Biochemist: The target is UPF0102 protein HMPREF9241_00971, from Actinomycetaceae.

Target sequence: MGNDFRRRLGMLGEVTATRFISEGGLQVVDRNWRNGRAGELDIIATDGSNTIVIEVRTRFGNAKGSALESVDDRKVRQLRSLSVAWVRSHECRGHLRVDIVAITVDPAMRVVVEESGPDADLRDYGARIEWIRGIA

Starting nanobody sequence: QLQLVETGGGLVKPGGSLRLSCVVSGFPVPKAITAWVRQAPGKELEWVSDIDTSSGSIYYADSVKGRFTISTDNAKNTLYLQMSSLKPEDTAVYYCARIDHLGEYFKFYWGQGTQVTVSS

Folding the sequences together gives this model.
Amino acid sequence: MGNDFRRRLGMLGEVTATRFISEGGLQVVDRNWRNGRAGELDIIATDGSNTIVIEVRTRFGNAKGSALESVDDRKVRQLRSLSVAWVRSHECRGHLRVDIVAITVDPAMRVVVEESGPDADLRDYGARIEWIRGIA
Amino acid sequence: QLQLVETGGGLVKPGGSLRLSCVVSGFPVPKAITAWVRQAPGKELEWVSDIDTSSGSIYYADSVKGRFTISTDNAKNTLYLQMSSLKPEDTAVYYCARIDHLGEYFKFYWGQGTQVTVSS
Repeated sequence: MGNDFRRRLGMLGEVTATRFISEGGLQVVDRNWRNGRAGELDIIATDGSNTIVIEVRTRFGNAKGSALESVDDRKVRQLRSLSVAWVRSHECRGHLRVDIVAITVDPAMRVVVEESGPDADLRDYGARIEWIRGIA
Repeated sequence: QLQLVETGGGLVKPGGSLRLSCVVSGFPVPKAITAWVRQAPGKELEWVSDIDTSSGSIYYADSVKGRFTISTDNAKNTLYLQMSSLKPEDTAVYYCARIDHLGEYFKFYWGQGTQVTVSS
């Protein structure tokens, strides 16, 4: 219990975020990109002119405060450095933006989430989504 | 557009020292992050060190902490990396990188890199 649920919730959060940003007009160009031991970028997307790196934060419960409060300076630095590495590896130039997509799932939906398929959309369970632009 | 030019690379024995320089030309914005990144053969990019010009905050990767010192000379638009106690694992192409803040966006700039080789 606990850890398996958290991992599943995170995976469903990324699926949900991917659909959400695509509906918002972004094109996903990469997912779960890892730069060795330095870390991982959740979603890399484009609006045709710029590259938008999206950190997905999935929270279970009655979240307190903004999702931005949960992202410290160390995490922002990590996201920035990973974003630069991605752009360099793909020989892209242009403007970059780092966003948060935060998904908050009602605790009452725990069983439903546990029984969900791998492609479930957390919005179908009433999850709240915040899209916070330009955190870095 | 900005251009970044790295100099100061070369061959050095283990335990030796080098100072890398990166000259920025063009119209740099005041709020920026300037950085050194490196790539060893067959390896991923590694973020070595940076300075946030607005806060003055400095970062070092654990692999270089205590051995490398990053600094700037704003009058010359130059970023430095003083490398000491060099090890064979420091062998890499070192790139100067700069991140300019443009509202919600960043603009990245890269140099062409300078080779550092640490070997007996």

Structural biologist: All structures and binding outcomes here are computed predictions, untested by experiment.

Biochemist: The first step combines D50N and Y59N in the binder's CDR2. What happens?

Structural biologist: D50 forms a salt bridge with target R77, and Y59 rests against that same arginine. Predicted affinity falls sharply, and the model cannot place the binder reliably. Losing both the charge and the ring around R77 is a plausible cause, though their effects cannot be separated. The starting design remains the parent.

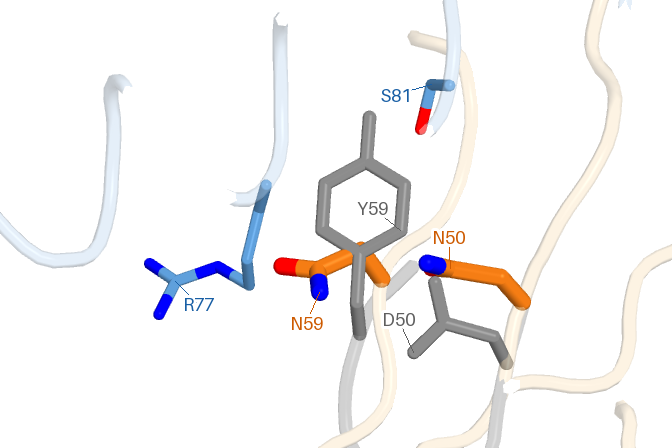
D50N and Y59N near target R77 and S81, with old side chains in gray, new ones in orange and target residues in blue. The close-ups each come from a single predicted structure, whose polar contacts are dashed; the description keeps to bonds found in a majority of the models.

Biochemist: What about F106L, in CDR3?

Structural biologist: F106 touches target L96, V98 and A136, and its backbone hydrogen-bonds to that of L96. Predicted affinity rises, so this becomes the parent. Leucine keeps only the backbone bond, so the contacts don't explain the gain.

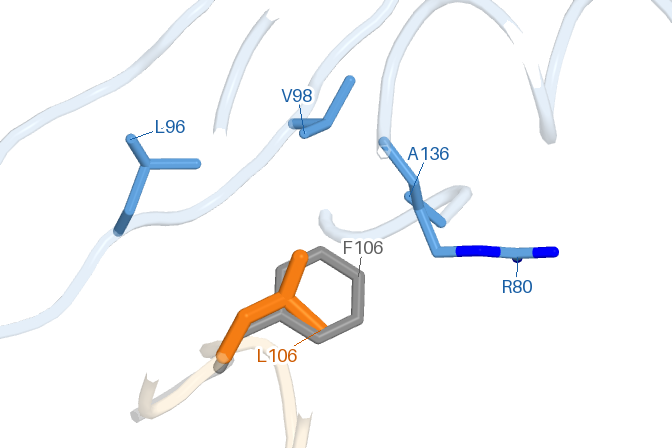
F106L among target R80, L96, V98 and A136.

Biochemist: And L106T together with K107H?

Structural biologist: L106 makes that backbone bond, while K107 lies against target H95. By the model, this variant is far less likely to bind, and no dependable pose emerges. The pair may unsettle the loop where it runs along the target's strand, but neither substitution can be blamed alone.

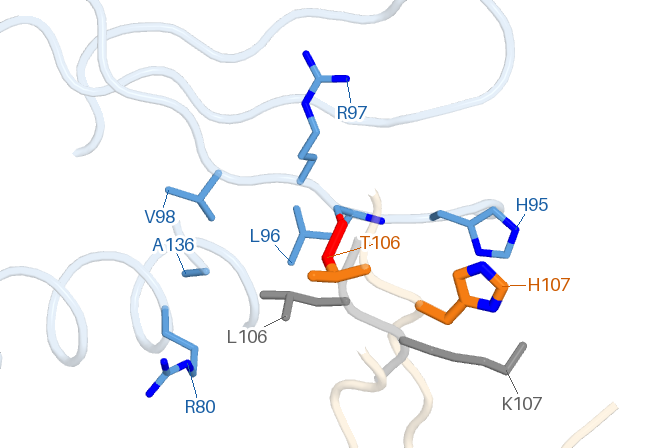
L106T and K107H beside target H95, L96 and R97.

Biochemist: How do L102S and Y105W fare, also in CDR3?

Structural biologist: L102 touches target H95. Y105 lies across target N50, H95, L96 and R97, and hydrogen-bonds to R97. Predicted affinity is about level, and the parent stays. Serine makes no lasting contact, while tryptophan loses the hydrogen bond but reaches target I52. Binder L106 also gains packing with target L96, and binder I99 loses target V84. These changes may roughly cancel.

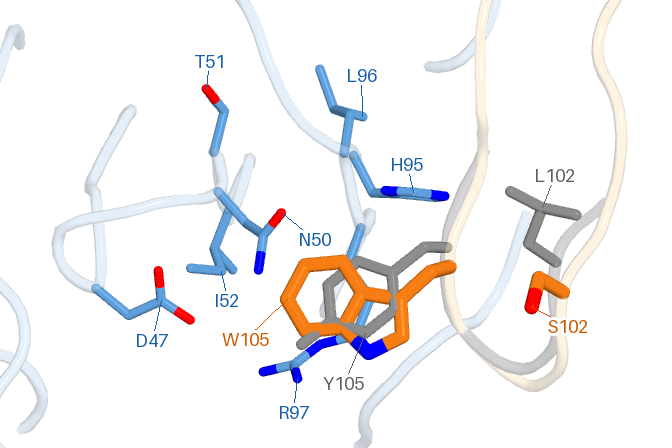
Y105W and L102S with target N50, I52, H95, L96 and R97.

Biochemist: What does Y105W do alone?

Structural biologist: It replaces the same tyrosine, with its broad packing and its bond to target R97. The score shows essentially no change, so it isn't kept. Again the larger ring adds target I52 and gives up the bond, and binder L106 settles against target L96. Extra packing seems to compensate for the polar contact.

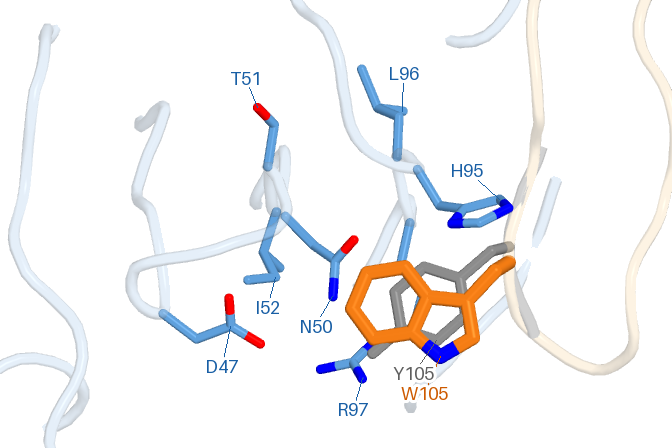
Y105W beside target N50, I52, H95, L96 and R97.

Biochemist: What about F108R, further along CDR3?

Structural biologist: F108 sits on a hydrophobic patch formed by target V84, V87 and L96. Predicted affinity falls steeply, leaving no trustworthy pose. Burying a charge there is probably costly, especially on a target surface already rich in arginines.

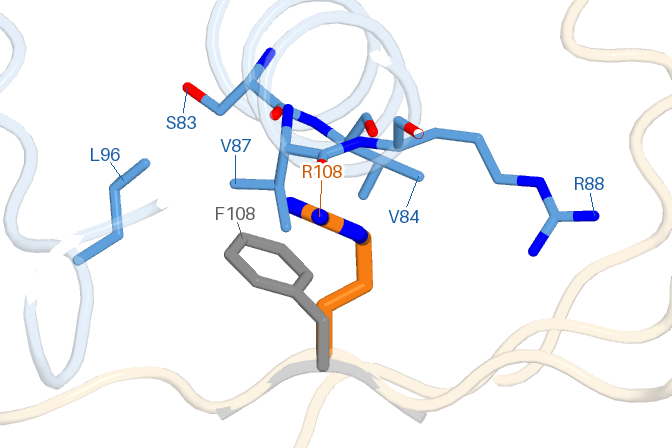
F108R laid onto the parent's pose, near target V84, V87, R88 and L96.

Biochemist: How does L106I compare with the parent?

Structural biologist: The parent's leucine contributes its backbone bond to target L96. Isoleucine is inferior by the score. It keeps the bond and packs against L96, but binder I99 loses target V84 and binder F108 loses target L96. Branching next to the backbone may fit this spot less well.

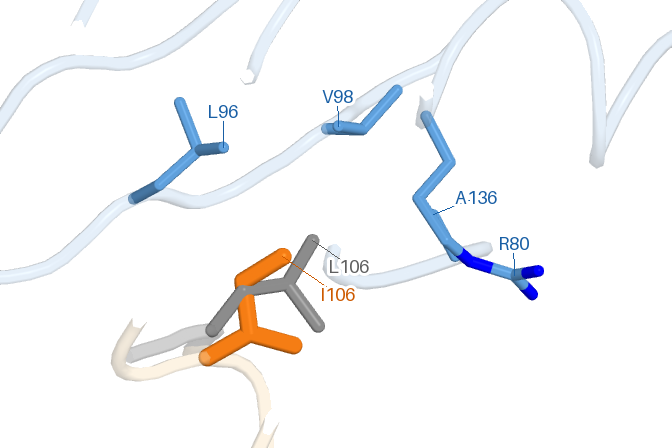
L106I among target R80, L96, V98 and A136.

Biochemist: And L106V?

Structural biologist: Starting from the same leucine and its bond to target L96, predicted affinity falls. Valine retains the bond and touches L96 with no losses elsewhere, so displaced neighbours cannot explain both results. The branching it shares with isoleucine remains a possible cause, though the contacts don't show why.

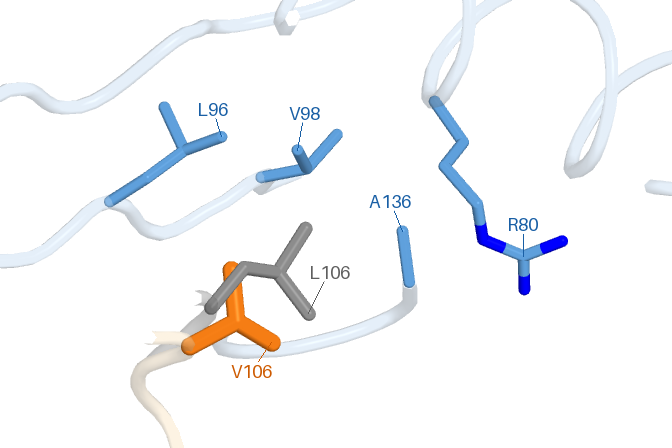
L106V among target R80, L96, V98 and A136.

Biochemist: What happens when D50Q accompanies L106W?

Structural biologist: D50 pairs with the charge of target R77, and L106 bonds to the backbone of target L96. The variant is far inferior by the score. Glutamine still touches R77 but cannot form the salt bridge. Tryptophan keeps the backbone bond and spreads over target R80, L96, V98 and A136. The lost charge, the added bulk or both could be responsible.

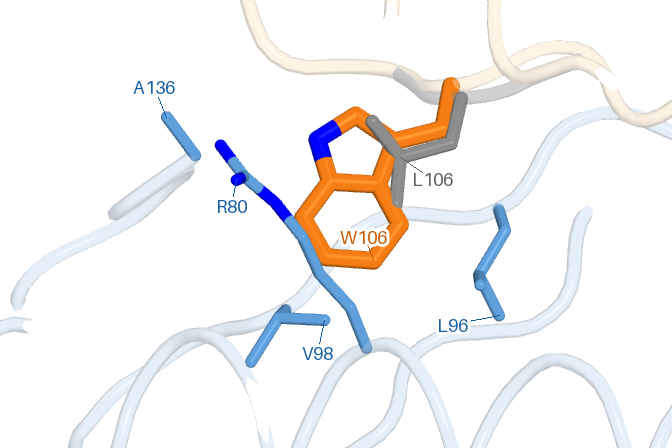
L106W among target R80, L96, V98 and A136.

Biochemist: How about Y59Q with Y105Q?

Structural biologist: Y59 leans on target R77, while Y105 covers target N50 and the strand from H95 to R97. The model makes binding much less likely and finds no convincing arrangement for the complex. Flexible, polar glutamines probably cannot replace the rings' flat surfaces, though this step doesn't say which loss matters more.

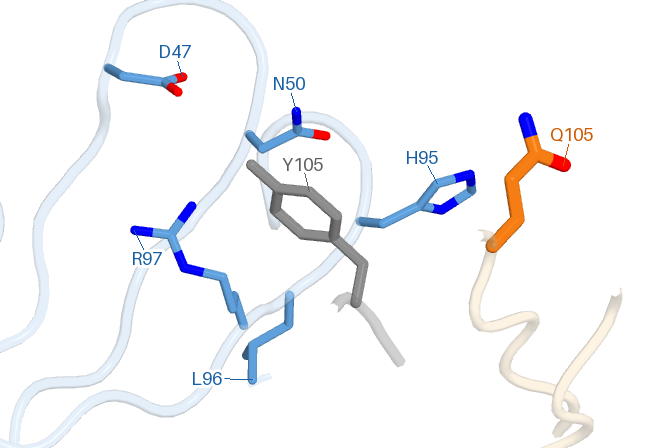
Y105Q laid onto the parent's pose, near target N50, H95, L96 and R97.

Biochemist: What does I33P do in CDR1?

Structural biologist: I33 rests against target R80. Predicted affinity falls. Proline has no stable contact, binder I99 loses target R80 and V84, and the framework's Y95 loses its hydrogen bond to target R88. Binder S57 gains a hydrogen bond to target R77, and binder L106 now touches target R80 and L96. Such scattered changes suggest that proline shifts how the binder sits.

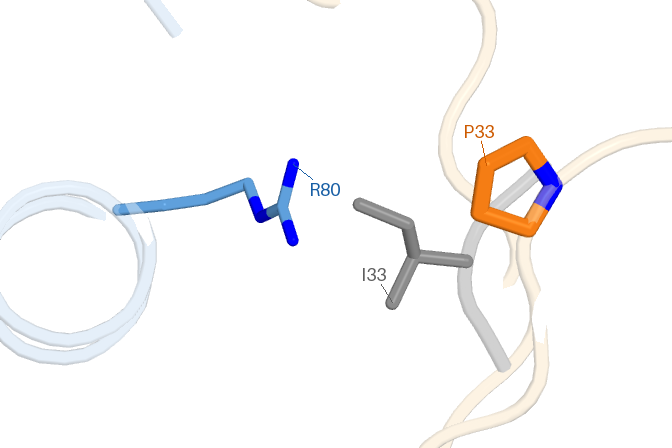
I33P next to target R80.

Biochemist: And I99L combined with Y105W?

Structural biologist: I99, in CDR3, touches R80 and V84 on the target's helix, and Y105 lies along the strand, bonded to target R97. This pair is superior by the score and becomes the parent. L99 keeps both helix contacts, while W105 again trades the hydrogen bond for target I52. Target L96 gains packing from binder L106 and loses it from binder F108. Since Y105W alone is neutral, the gain points to I99L, at least alongside tryptophan. Leucine's shape may suit the helix better.

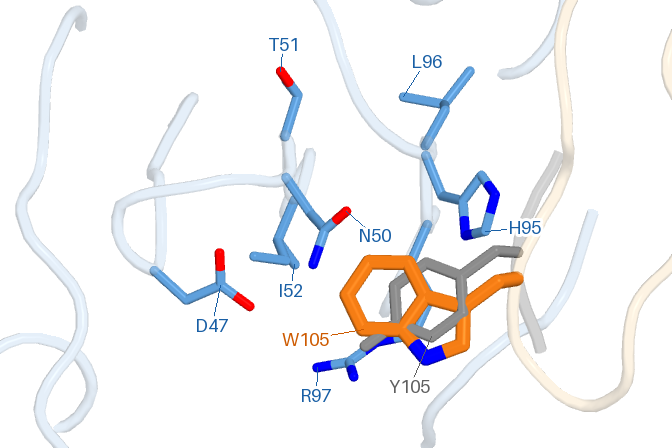
Y105W with target N50, I52, H95, L96 and R97.

Biochemist: From that parent, what does W105S do?

Structural biologist: W105 spans target N50, I52, H95, L96 and R97. Predicted affinity falls a long way. Serine offers only a hydrogen bond to target N50. Binder E104 also loses contact with target R97, although binder L45 gains a backbone hydrogen bond to target N35. A small polar group apparently cannot stand in for a broad ring.

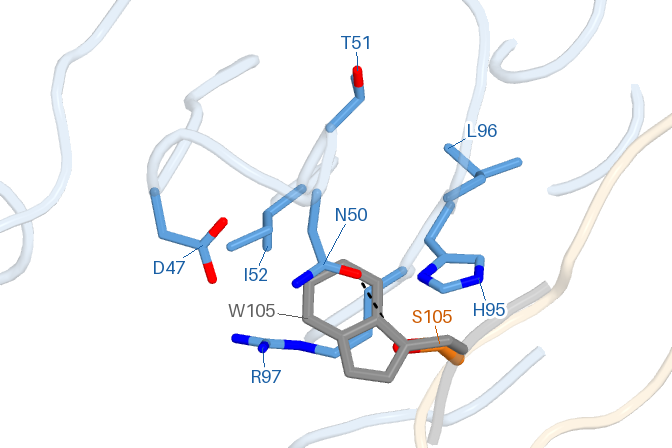
W105S beside target N50, I52, H95, L96 and R97.

Biochemist: What about I33D?

Structural biologist: The isoleucine lies against target R80. With aspartate, the design is less likely to bind, by the model. Yet D33 keeps that contact and adds a salt bridge to R80, and binder E44 gains a hydrogen bond to the backbone of target G36. Binder F108, however, loses target V84. The new bridge may not repay the cost of stripping water from aspartate.

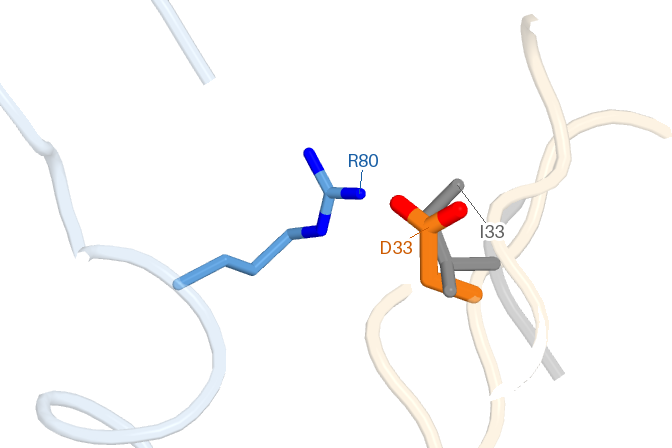
I33D next to target R80.

Biochemist: And F108I?

Structural biologist: In this parent, F108 touches target V84 and V87. Predicted affinity rises, and the substitution is kept. Isoleucine holds on to target V84 and exchanges V87 for L96. A compact hydrophobic side chain may fit better between helix and strand, while preserving the nonpolar character that arginine lacks.

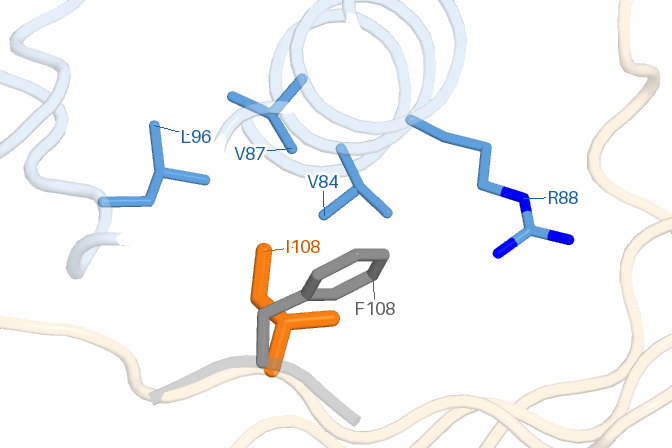
F108I among target V84, V87, R88 and L96.

Biochemist: Which design comes out best overall?

Structural biologist: The one carrying I99L, Y105W, F106L and F108I. It is far superior to the start by the score, and its interface is predicted with confidence.

Final sequence: QLQLVETGGGLVKPGGSLRLSCVVSGFPVPKAITAWVRQAPGKELEWVSDIDTSSGSIYYADSVKGRFTISTDNAKNTLYLQMSSLKPEDTAVYYCARLDHLGEWLKIYWGQGTQVTVSS

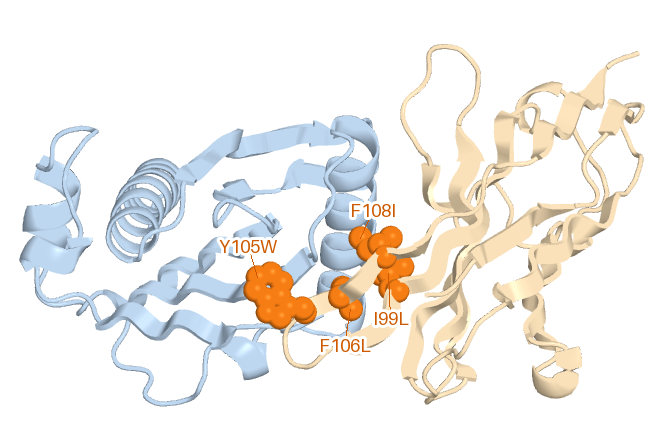
The whole final complex, with the target in pale blue, the binder in pale orange and the side chains that differ from the start as orange spheres.

Biochemist: So what does this target want from a binder?

Structural biologist: The predictions favor a CDR3 that meets both helix and strand with medium-sized aliphatic side chains. That means leucine at 99 against target R80 and V84, leucine at 106 with its backbone bonded to target L96, and isoleucine at 108 against target V84 and L96. At binder position 105 they favor a large aromatic ring along target H95 to R97, with tyrosine and tryptophan about equal where directly compared.

Around that core, they favor keeping binder I33 on target R80, and binder D50 and Y59 on target R77, although those two are only changed in paired substitutions. The framework's L45, W47, Y95 and W110 also line the target's helix, but their preferences are untested.

The predictions disfavor arginine at 108, serine at 105, proline or aspartate at 33, and aromatic or beta-branched residues in place of leucine at 106. An extra contact, even a salt bridge to one of this target's many arginines, does not by itself raise predicted affinity.